# Fitting an antibody to the helices and loops of a MarR regulator

A protein surface that mixes greasy side chains, charged groups and exposed backbone asks several things of a binder at once. It must cover the hydrophobic parts without stranding polar atoms that were content in water. That was the problem posed by this site on a MarR family transcriptional regulator from Bacillus, and the binder was an antibody Fv. All the structures and binding effects described here were computed, and none was measured in a laboratory.

Target sequence: MNSYFERVSSNLNHDDLAVLTYLNQNDASIKLKAMSKQEVIEESSKAGMTLSEAAIRKALYRLEALMFIEIVPGSRNHKLMITDFGTSALLSQLERIDS

Starting antibody: VH: EVQLVESGGGLIQPGGSLRLSCAASGLTFSNYEFSWVRQAPGKGLEWVSVIWNQGYRFYADSVKGRFTISRDNSKNTLYLQMNSLRAEDTAVYYCARLLGGFDSWGQGTLVTVSS VL: DIQMTQSPSSLSASVGDRVTITCQASQDIDDRLNWYQQKPGKAPKLLIYDASKLQTGVPSRFSGSGSGTDFTFTISSLQPEDIATYYCQQSYKFPSTFGQGTRLEIK

Computed backbone of the complex, before any changes:
């Protein structure tokens, strides 16, 4: 990826990265594992990182605008997937320990 | 009551290695994220590393490639492996729980890197 | 990296005074600004998180305000036990960064 992608990725804040970690950790890169907004909120609370619904909504809007996440076509609950761009951005910023 | 207790500090020569431990009690350790924060004698606070969401880590540029943060949830323990130590790594090292801010801190353990 | 600048670097005030410390971020950090108190030889103690939220068990004389780049920490009526160094810290982006500290003395 070019230096523009690196600059965009480095501008992601903690909330943006948190949402990406929730999606990536739950394998939400495929339609069957896509997560609703409510599921993302629940994941935040489970991790002790109590992001407000407003903070999560702002992060989702930013991430969708950047094409780091997308809404599953035709989903009734507006289920969310992390894109290949989103995964690359996340892993450029945070080191993952393989489980 | 949440308690964090650091250990493993000491005097080491440049280029040496140390492993710091942070034992946690009074909490469900696996539910929380943790950081190491250090303070050189007479200086301000410097964030060192975070272990986030069980499997994600970030490091300050000054320690990247030399330090490794890890956790063992079965032992309620956070670790900091410090390799290739330098004089500028001399500091009190604190472990801290991230909940809003750093809401719980240990007492710190002193690492002195001197020939 | 987001640079955090505190003002003043040190100050002296009398018991009962209103004390104000400011913190300026090099870029917009929304409300993700925390304040800590550190007494000599002790670990820092969280007082305020997310700019204005009072941590549990912290006396109500401590308060914080601001958003964006400019933040204010206030002690409404200074007490003798408030002798400490105070730090702001942004928790908006990695790496998390602290201000340089403000040393508070009481006359």
């Amino acid at each position: 990826m070019n230096s523009y992608f690196e600059r965009v990725s480095s501008n992601l804040n903690h909330d943006d990265l948190a949402v990406l970690t929730y999606l990536n950790q739950n394998d939400a890169s495929i339609k069957l594992k896509a997560m609703s907004k409510q599921e993302v909120i629940e994941e935040s609370s489970k991790a002790g990182m109590t992001l407000s619904e407003a903070a999560i909504r702002k992060a989702l809007y930013r991430l969708e605008a950047l094409m780091f996440i997308e809404i599953v076509p035709g989903s009734r609950n507006h289920k969310l997937m992390i894109t290949d761009f989103g995964t690359s951005a996340l892993l450029s910023q945070l080191e993952r320990i393989d489980s | 009551e949440v308690q964090l207790v650091e250990s493993g500090g000491g005097l080491i020569q440049p280029g040496g290695s140390l492993r710091l431990s942070c034992a946690a009690s009074g909490l469900t350790f696996s539910n929380y994220e943790f950081s190491w924060v250090r303070q050189a004698p007479g200086k301000g606070l410097e964030w060192v590393s975070v272990i986030w969401n069980q499997g994600y880590r970030f490091y300050a540029d000054s320690v990247k490639g030399r330090f490794t943060i890890s956790r063992d949830n079965s032992k309620n323990t956070l670790y900091l492996q410090m390799n290739s130590l330098r004089a500028e790594d001399t500091a009190v090292y604190y472990c801290a729980r991230l909940l809003g801010g750093f809401d719980s801190w240990g007492q710190g353990t002193l690492v002195t890197v001197s020939s | 990296d987001i640079q955090m600048t505190q003002s003043p670097s040190s100050l002296s005030a009398s018991v009962g005074d209103r004390v104000t410390i400011t913190c300026q971020a090099s870029q917009d950090i929304d409300d993700r600004l925390n304040w800590y108190q550190q007494k000599p030889g002790k670990a820092p103690k969280l007082l305020i998180y997310d700019a204005s939220k009072l941590q549990t068990g912290v006396p109500s004389r401590f308060s914080g305000s601001g958003s964006g780049t400019d933040f204010t920490f206030t002690i409404s009526s200074l007490q003798p036990e408030d002798i400490a160094t105070y730090y702001c810290q942004q928790s908006y982006k990695f790496p998390s960064t602290f201000g340089q500290g403000t040393r508070l003395e009481i006359k």

Antibody residues carry H: for the heavy chain or L: for the light chain, and target residues have no prefix. Numbering is sequential along each chain. Every design was built on, and compared with, the best one so far, called the baseline.

In the starting model, CDR-H2 lay across the target's Leu17, Ala18 and Thr21 and ran alongside the loop from Leu94 to Ile97. CDR-L3 met Asn11, Asn13 and His14, while CDR-H1 and CDR-H3 approached the loop holding Gly48 and Met49.

## CDR-H2, CDR-L3 and their neighbours

The first design, H:Gln54Gly + L:Tyr92Trp, was a predicted improvement. In CDR-H2, the glutamine had only grazed Gln25, whereas the glycine hydrogen-bonded to Arg96 through its backbone. In CDR-L3, tryptophan gave up the tyrosine's hydrogen bond to Asn13 but still rested against it and kept the backbone pairing with His14. Glycine's flexibility may have helped, though this design could not separate the edits. Both entered the baseline.

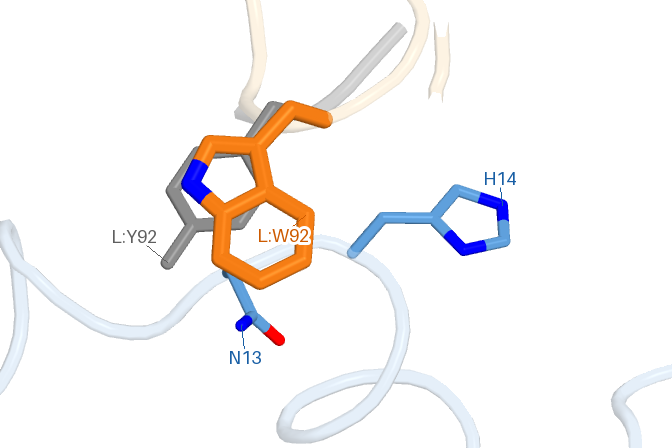
L:Tyr92Trp beside Asn13 and His14, with the old side chain gray, the new one orange and target residues blue, as in all the close-ups. The close-ups each come from a single predicted structure, whose polar contacts are dashed; the text counts only contacts that most of the models share.

H:Tyr59Trp + L:Phe94Tyr was judged to bind worse than the baseline in the model. H:Trp59 leaned on Glu95 as the tyrosine had, and L:Tyr94 still touched His14, Leu17 and Leu94. H:Glu33 even gained a hydrogen bond to His14. A hydroxyl may be unwelcome beside leucines, but the contacts did not explain the loss.

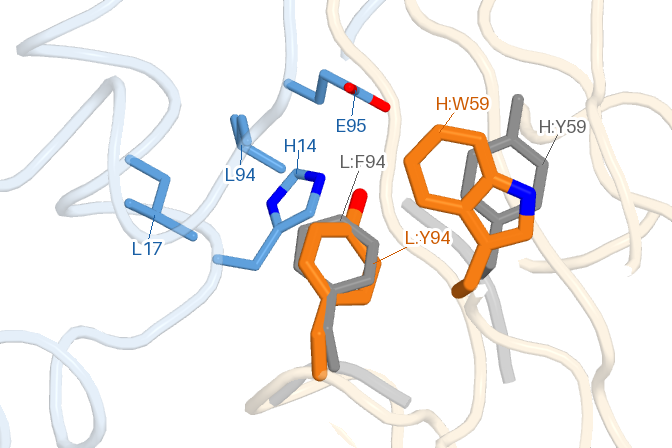
L:Phe94Tyr and H:Tyr59Trp with His14, Leu17, Leu94 and Glu95.

Prediction placed H:Asn31Asp + H:Tyr59Phe level with the baseline. In CDR-H1, aspartate skimmed Lys46, Ala47 and Gly48 just as asparagine had, and its charge found no salt bridge to the lysine. H:Phe59 made lighter contact with Glu95 than the tyrosine. Neither edit was kept.

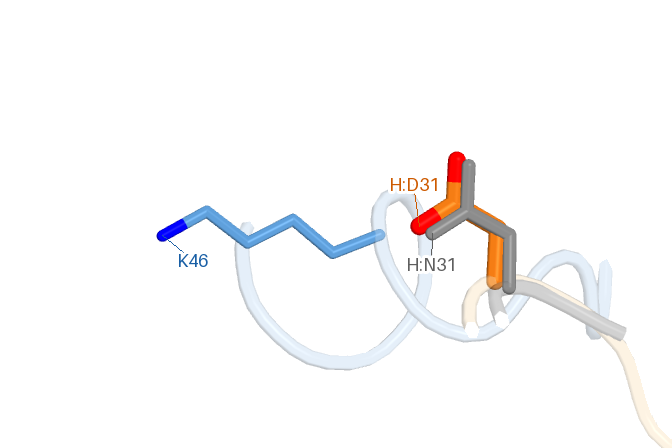
H:Asn31Asp near Lys46.

The computed outcome of H:Trp52Ile + L:Phe94Val was a large loss of binding. H:Trp52 had spanned His14, Leu17, Ala18, Thr21, Met49 and Leu94, with L:Phe94 covering part of the same patch. With the smaller residues, the complex could no longer be modelled reliably. Short branched side chains probably could not replace these broad rings, although the blame could not be divided between them.

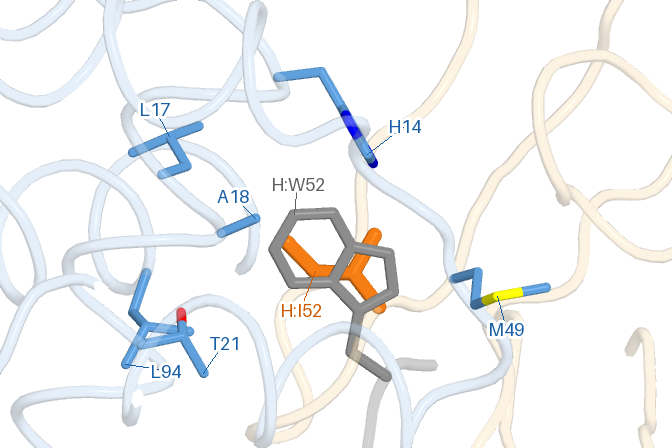
H:Trp52Ile with His14, Leu17, Ala18, Thr21, Met49 and Leu94.

H:Tyr32Gln + H:Phe58Arg made the antibody a better binder, by prediction. H:Arg58 preserved the phenylalanine's contact with Leu94 and added a hydrogen bond to Gln93. Arginine suits such a boundary, having a greasy stem and a polar tip. H:Gln32 brushed Gly48, where the tyrosine had made no lasting contact, and neighbouring H:Asn31 settled against Lys46 and Ala47, bonding to the lysine's backbone. The H:Gly55 backbone bond to Ile97 and the H:Arg57 salt bridge to Glu95 dropped away. Both edits were carried forward, with their separate contributions unknown.

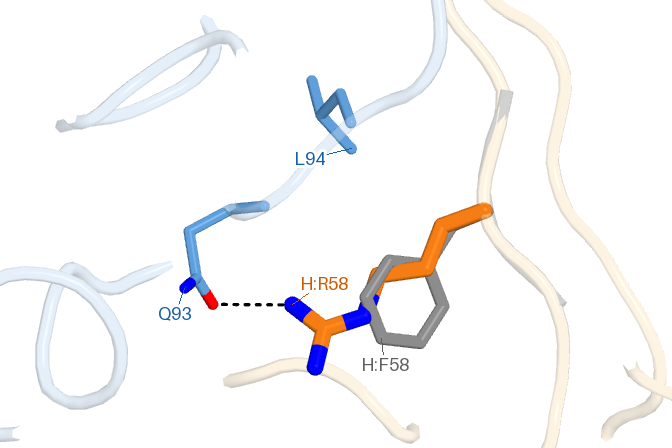
H:Phe58Arg with Gln93 and Leu94.

H:Asn31Phe + H:Tyr56Ser was a major predicted setback. H:Tyr56 had nestled among Thr21, Leu90, Leu94 and Arg96 while hydrogen-bonding to Asn24, but serine reached only Leu94. H:Phe31 kept Ala47 and lost Lys46, and the bonds from H:Gly54 to Arg96 and H:Arg58 to Gln93 also disappeared. Emptying the tyrosine's niche was a plausible cause, though it was not tested alone.

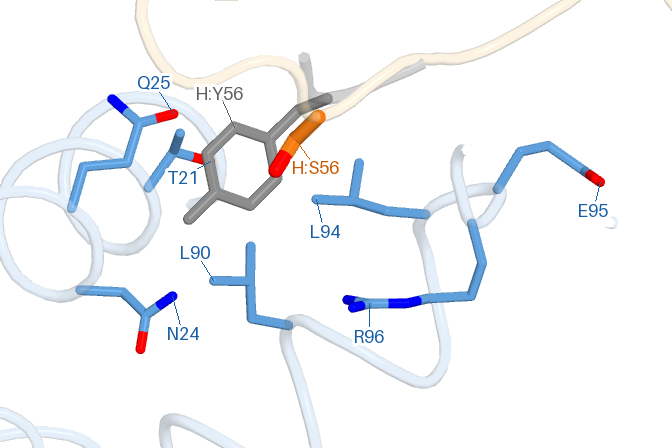
H:Tyr56Ser among Thr21, Asn24, Leu90, Leu94 and Arg96.

## Around Asn11, His14 and the Glu95 loop

Modelled binding for L:Lys93Arg was equivalent to that of the baseline, which stayed unchanged. Arginine retained the bond to the Asn11 backbone and still lay against that residue, but lost lysine's additional bond to Asn11 and its contact with Asn13. Either long, positively charged side chain apparently served at this polar edge.

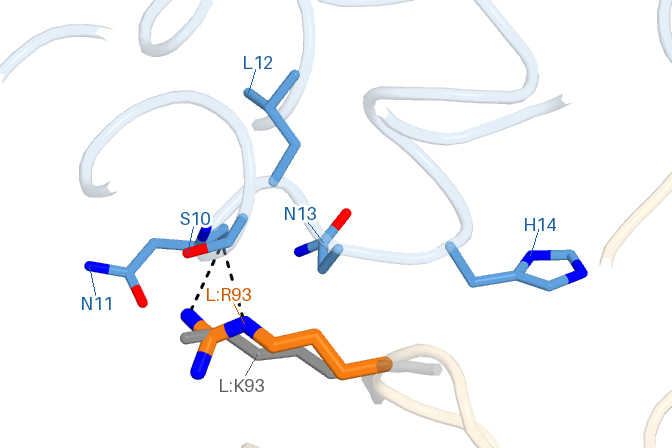
L:Lys93Arg beside Asn11, Leu12 and Asn13.

H:Arg57Trp landed far below the baseline in predicted binding. Arginine had paired backbones with Glu95 and touched Ile97. Tryptophan kept those contacts, added a hydrogen bond to Glu95 and spread over Glu95 and Arg96. Elsewhere, however, H:Gly54 lost Arg96 and H:Leu98 lost His14. The bulky ring may have shifted the wider interface, a reminder that more local contact need not mean a better fit.

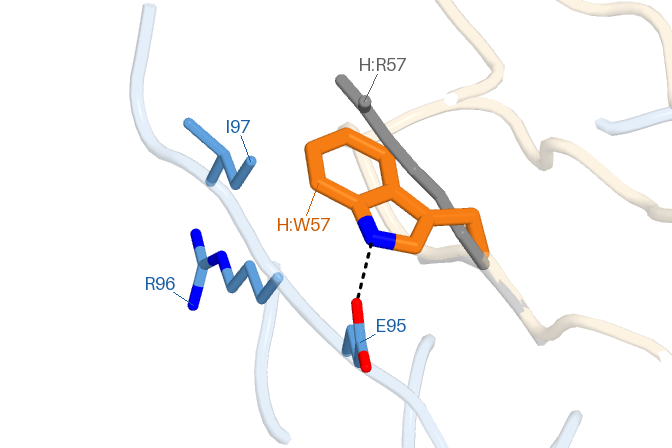
H:Arg57Trp against Glu95, Arg96 and Ile97.

For H:Gly54Asn + H:Arg58Pro, the expected result was a steep drop in binding. Asparagine bonded to Thr21 in place of glycine's link to Arg96. Proline touched Ile97 but abandoned Gln93 and Leu94, and H:Trp52 slipped off Thr21. Replacing a flexible glycine and inserting a rigid proline could each have distorted CDR-H2.

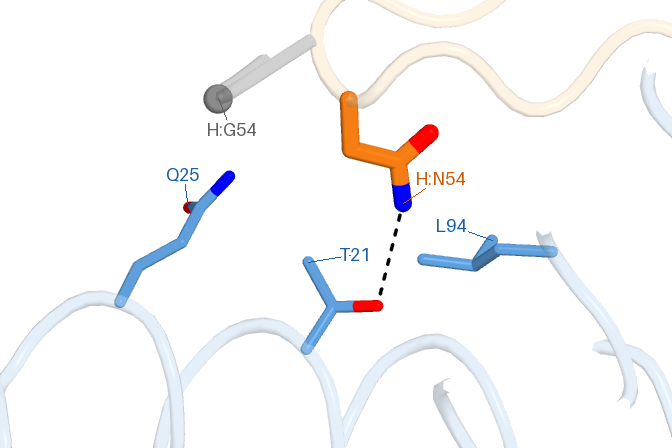
H:Gly54Asn near Thr21, Gln25 and Leu94.

L:Asp30Tyr + L:Ser91Met left the antibody much inferior in the model. The CDR-L1 aspartate had formed a salt bridge with Lys58, while tyrosine found no stable partner. Methionine pressed on His14, which serine had only brushed, and H:Trp52 lost its own contact there. H:Asn31 also let go of Lys46. The missing charge pair, crowding at His14, or both could have been responsible.

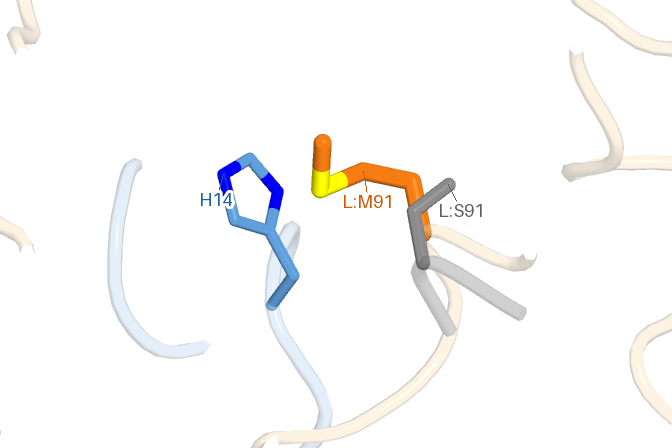
L:Ser91Met next to His14.

H:Arg57Leu amounted to a neutral change in predicted binding and was not adopted. Leucine held the backbone pairing with Glu95 and lay against Glu95 and Ile97, while H:Gly55 regained its backbone bond to Ile97. Read alongside the tryptophan result, this suggested that the position did not need a positive charge but was sensitive to side-chain shape.

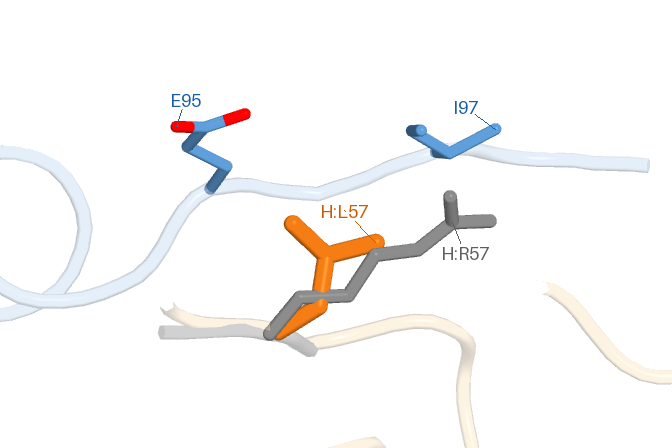
H:Arg57Leu with Glu95 and Ile97.

The L:Phe94Trp variant was computed to bind far worse than the baseline. Phenylalanine had touched His14 and Leu17. Tryptophan hydrogen-bonded to His14 but left Leu17, and H:Glu33 and H:Trp52 both lost their hold on the histidine. The larger ring seemed to engage His14 at the heavy chain's expense.

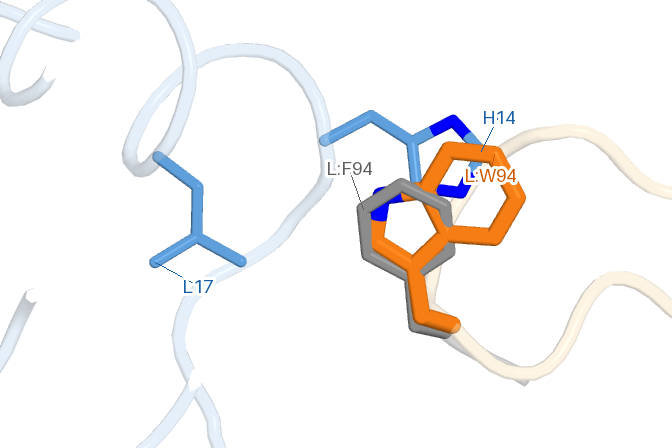
L:Phe94Trp with His14 and Leu17.

## CDR-H3, the Gly48 loop and the interface rim

The model put H:Leu99Val + L:Trp92Tyr on a par with the baseline, so neither edit was retained. In CDR-H3, valine touched Thr50 as leucine had. The returning L:Tyr92 recovered its hydrogen bond to Asn13 and kept the His14 backbone pairing. Unless the edits offset each other, either aromatic residue was acceptable there.

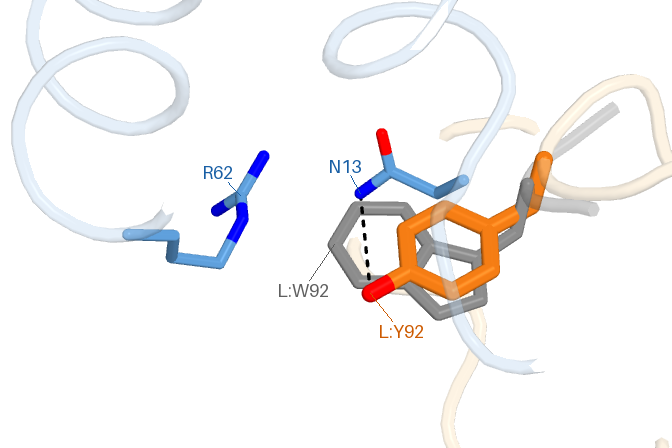
L:Trp92Tyr near Asn13 and Arg62.

H:Leu99Gly brought a predicted gain in binding. Glycine gave up the Thr50 contact and merely grazed Gly48 and Met49, but H:Glu33 traded its bond to His14 for bonds to the backbone of those loop residues. H:Gly55 also paired with Ile97 again, while H:Asn31 eased off Lys46 and Ala47. Removing the side chain, which valine had only shortened, probably let the target loop approach the glutamate. This became the baseline.

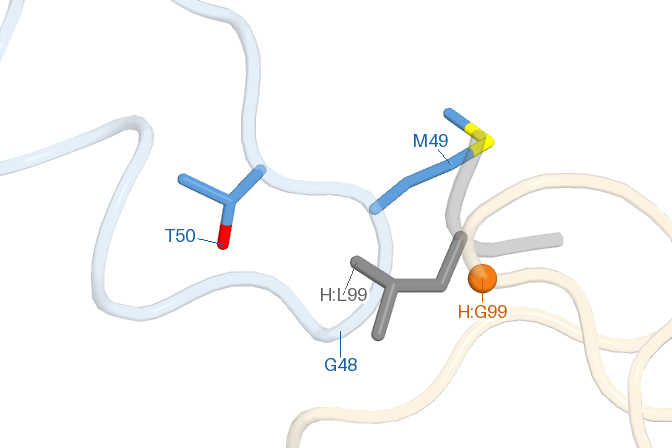
H:Leu99Gly beside Gly48, Met49 and Thr50.

With L:Lys93Tyr, the antibody was expected to bind less well than the baseline. The ring lay along Asn11, Leu12 and Asn13 but lacked lysine's hydrogen bond to Asn11. Also lost were the L:Ser91 bond to His14, the H:Gly55 pairing with Ile97 and the H:Arg57 salt bridge, which had re-formed in this baseline. Since arginine had been tolerated, a flexible donor able to reach Asn11 appeared to matter.

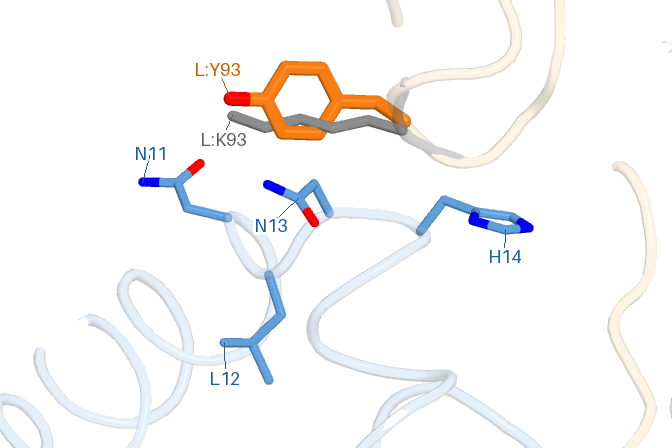
L:Lys93Tyr along Asn11, Leu12, Asn13 and His14.

H:Gly54Phe was a setback in the prediction. Glycine had sat lightly near Gln25, Arg96 and Ile97, whereas phenylalanine pressed against Gln25. H:Glu33 returned to His14, losing the Gly48 and Met49 backbone, and H:Asn31 lost its backbone pairing with Gly48. Bulk here may have tilted the antibody away from that loop.

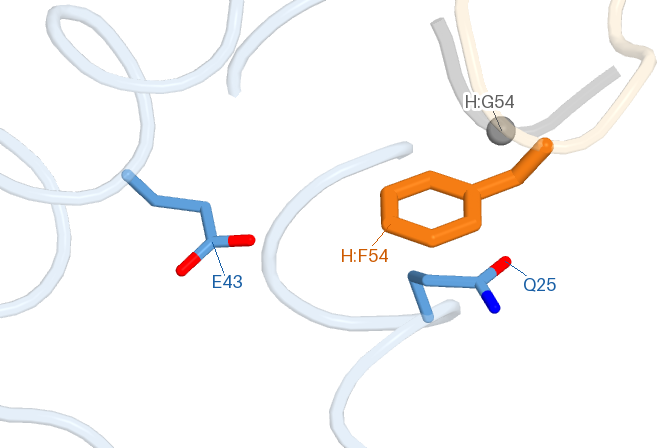
H:Gly54Phe with Gln25 and Glu43.

## The assembled interface

The best design overall carried H:Tyr32Gln + H:Gln54Gly + H:Phe58Arg + H:Leu99Gly + L:Tyr92Trp. It was predicted to bind far better than the starting antibody, with a confidently modelled interface.

Final antibody: VH: EVQLVESGGGLIQPGGSLRLSCAASGLTFSNQEFSWVRQAPGKGLEWVSVIWNGGYRRYADSVKGRFTISRDNSKNTLYLQMNSLRAEDTAVYYCARLGGGFDSWGQGTLVTVSS VL: DIQMTQSPSSLSASVGDRVTITCQASQDIDDRLNWYQQKPGKAPKLLIYDASKLQTGVPSRFSGSGSGTDFTFTISSLQPEDIATYYCQQSWKFPSTFGQGTRLEIK

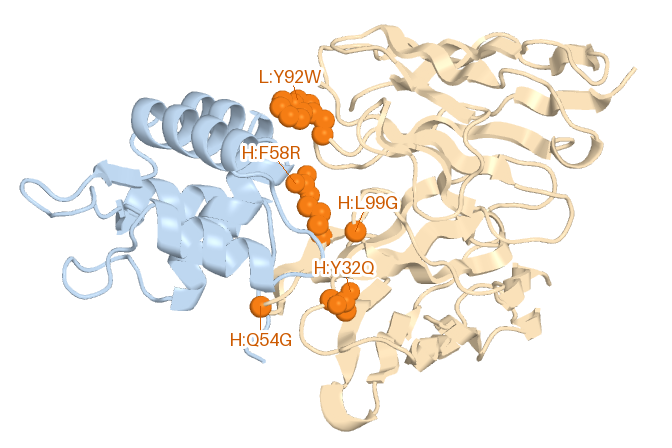
The final complex, with the target pale blue, the antibody pale orange and side chains that differ from the start shown as orange spheres.

## What this target wants

The predictions favored an aromatic core: H:Trp52 and L:Phe94 over His14, Leu17 and Leu94, with H:Tyr56 between Thr21 and Leu90, its hydroxyl within reach of Asn24. Around that core they favored lysine or arginine at L:93 for Asn11, H:Arg58 for Gln93, and the charge pairs of L:Arg32 with Asp15 and L:Asp30 with Lys58, although only L:93 was varied alone.

Exposed backbone carried much of the rest. H:Gly55 and H:Arg57 paired with Ile97 and Glu95, L:Trp92 with His14, and H:Asn31 and H:Glu33 bonded to the Gly48 loop. Glycine was preferred at H:54 and H:99, apparently because it left room for this close approach.

The models argued against shrinking the core aromatics, enlarging L:Phe94, or putting large rings at H:54, H:57 or L:93. Each of those rings made new contacts of its own, yet contacts elsewhere were lost and predicted binding fell.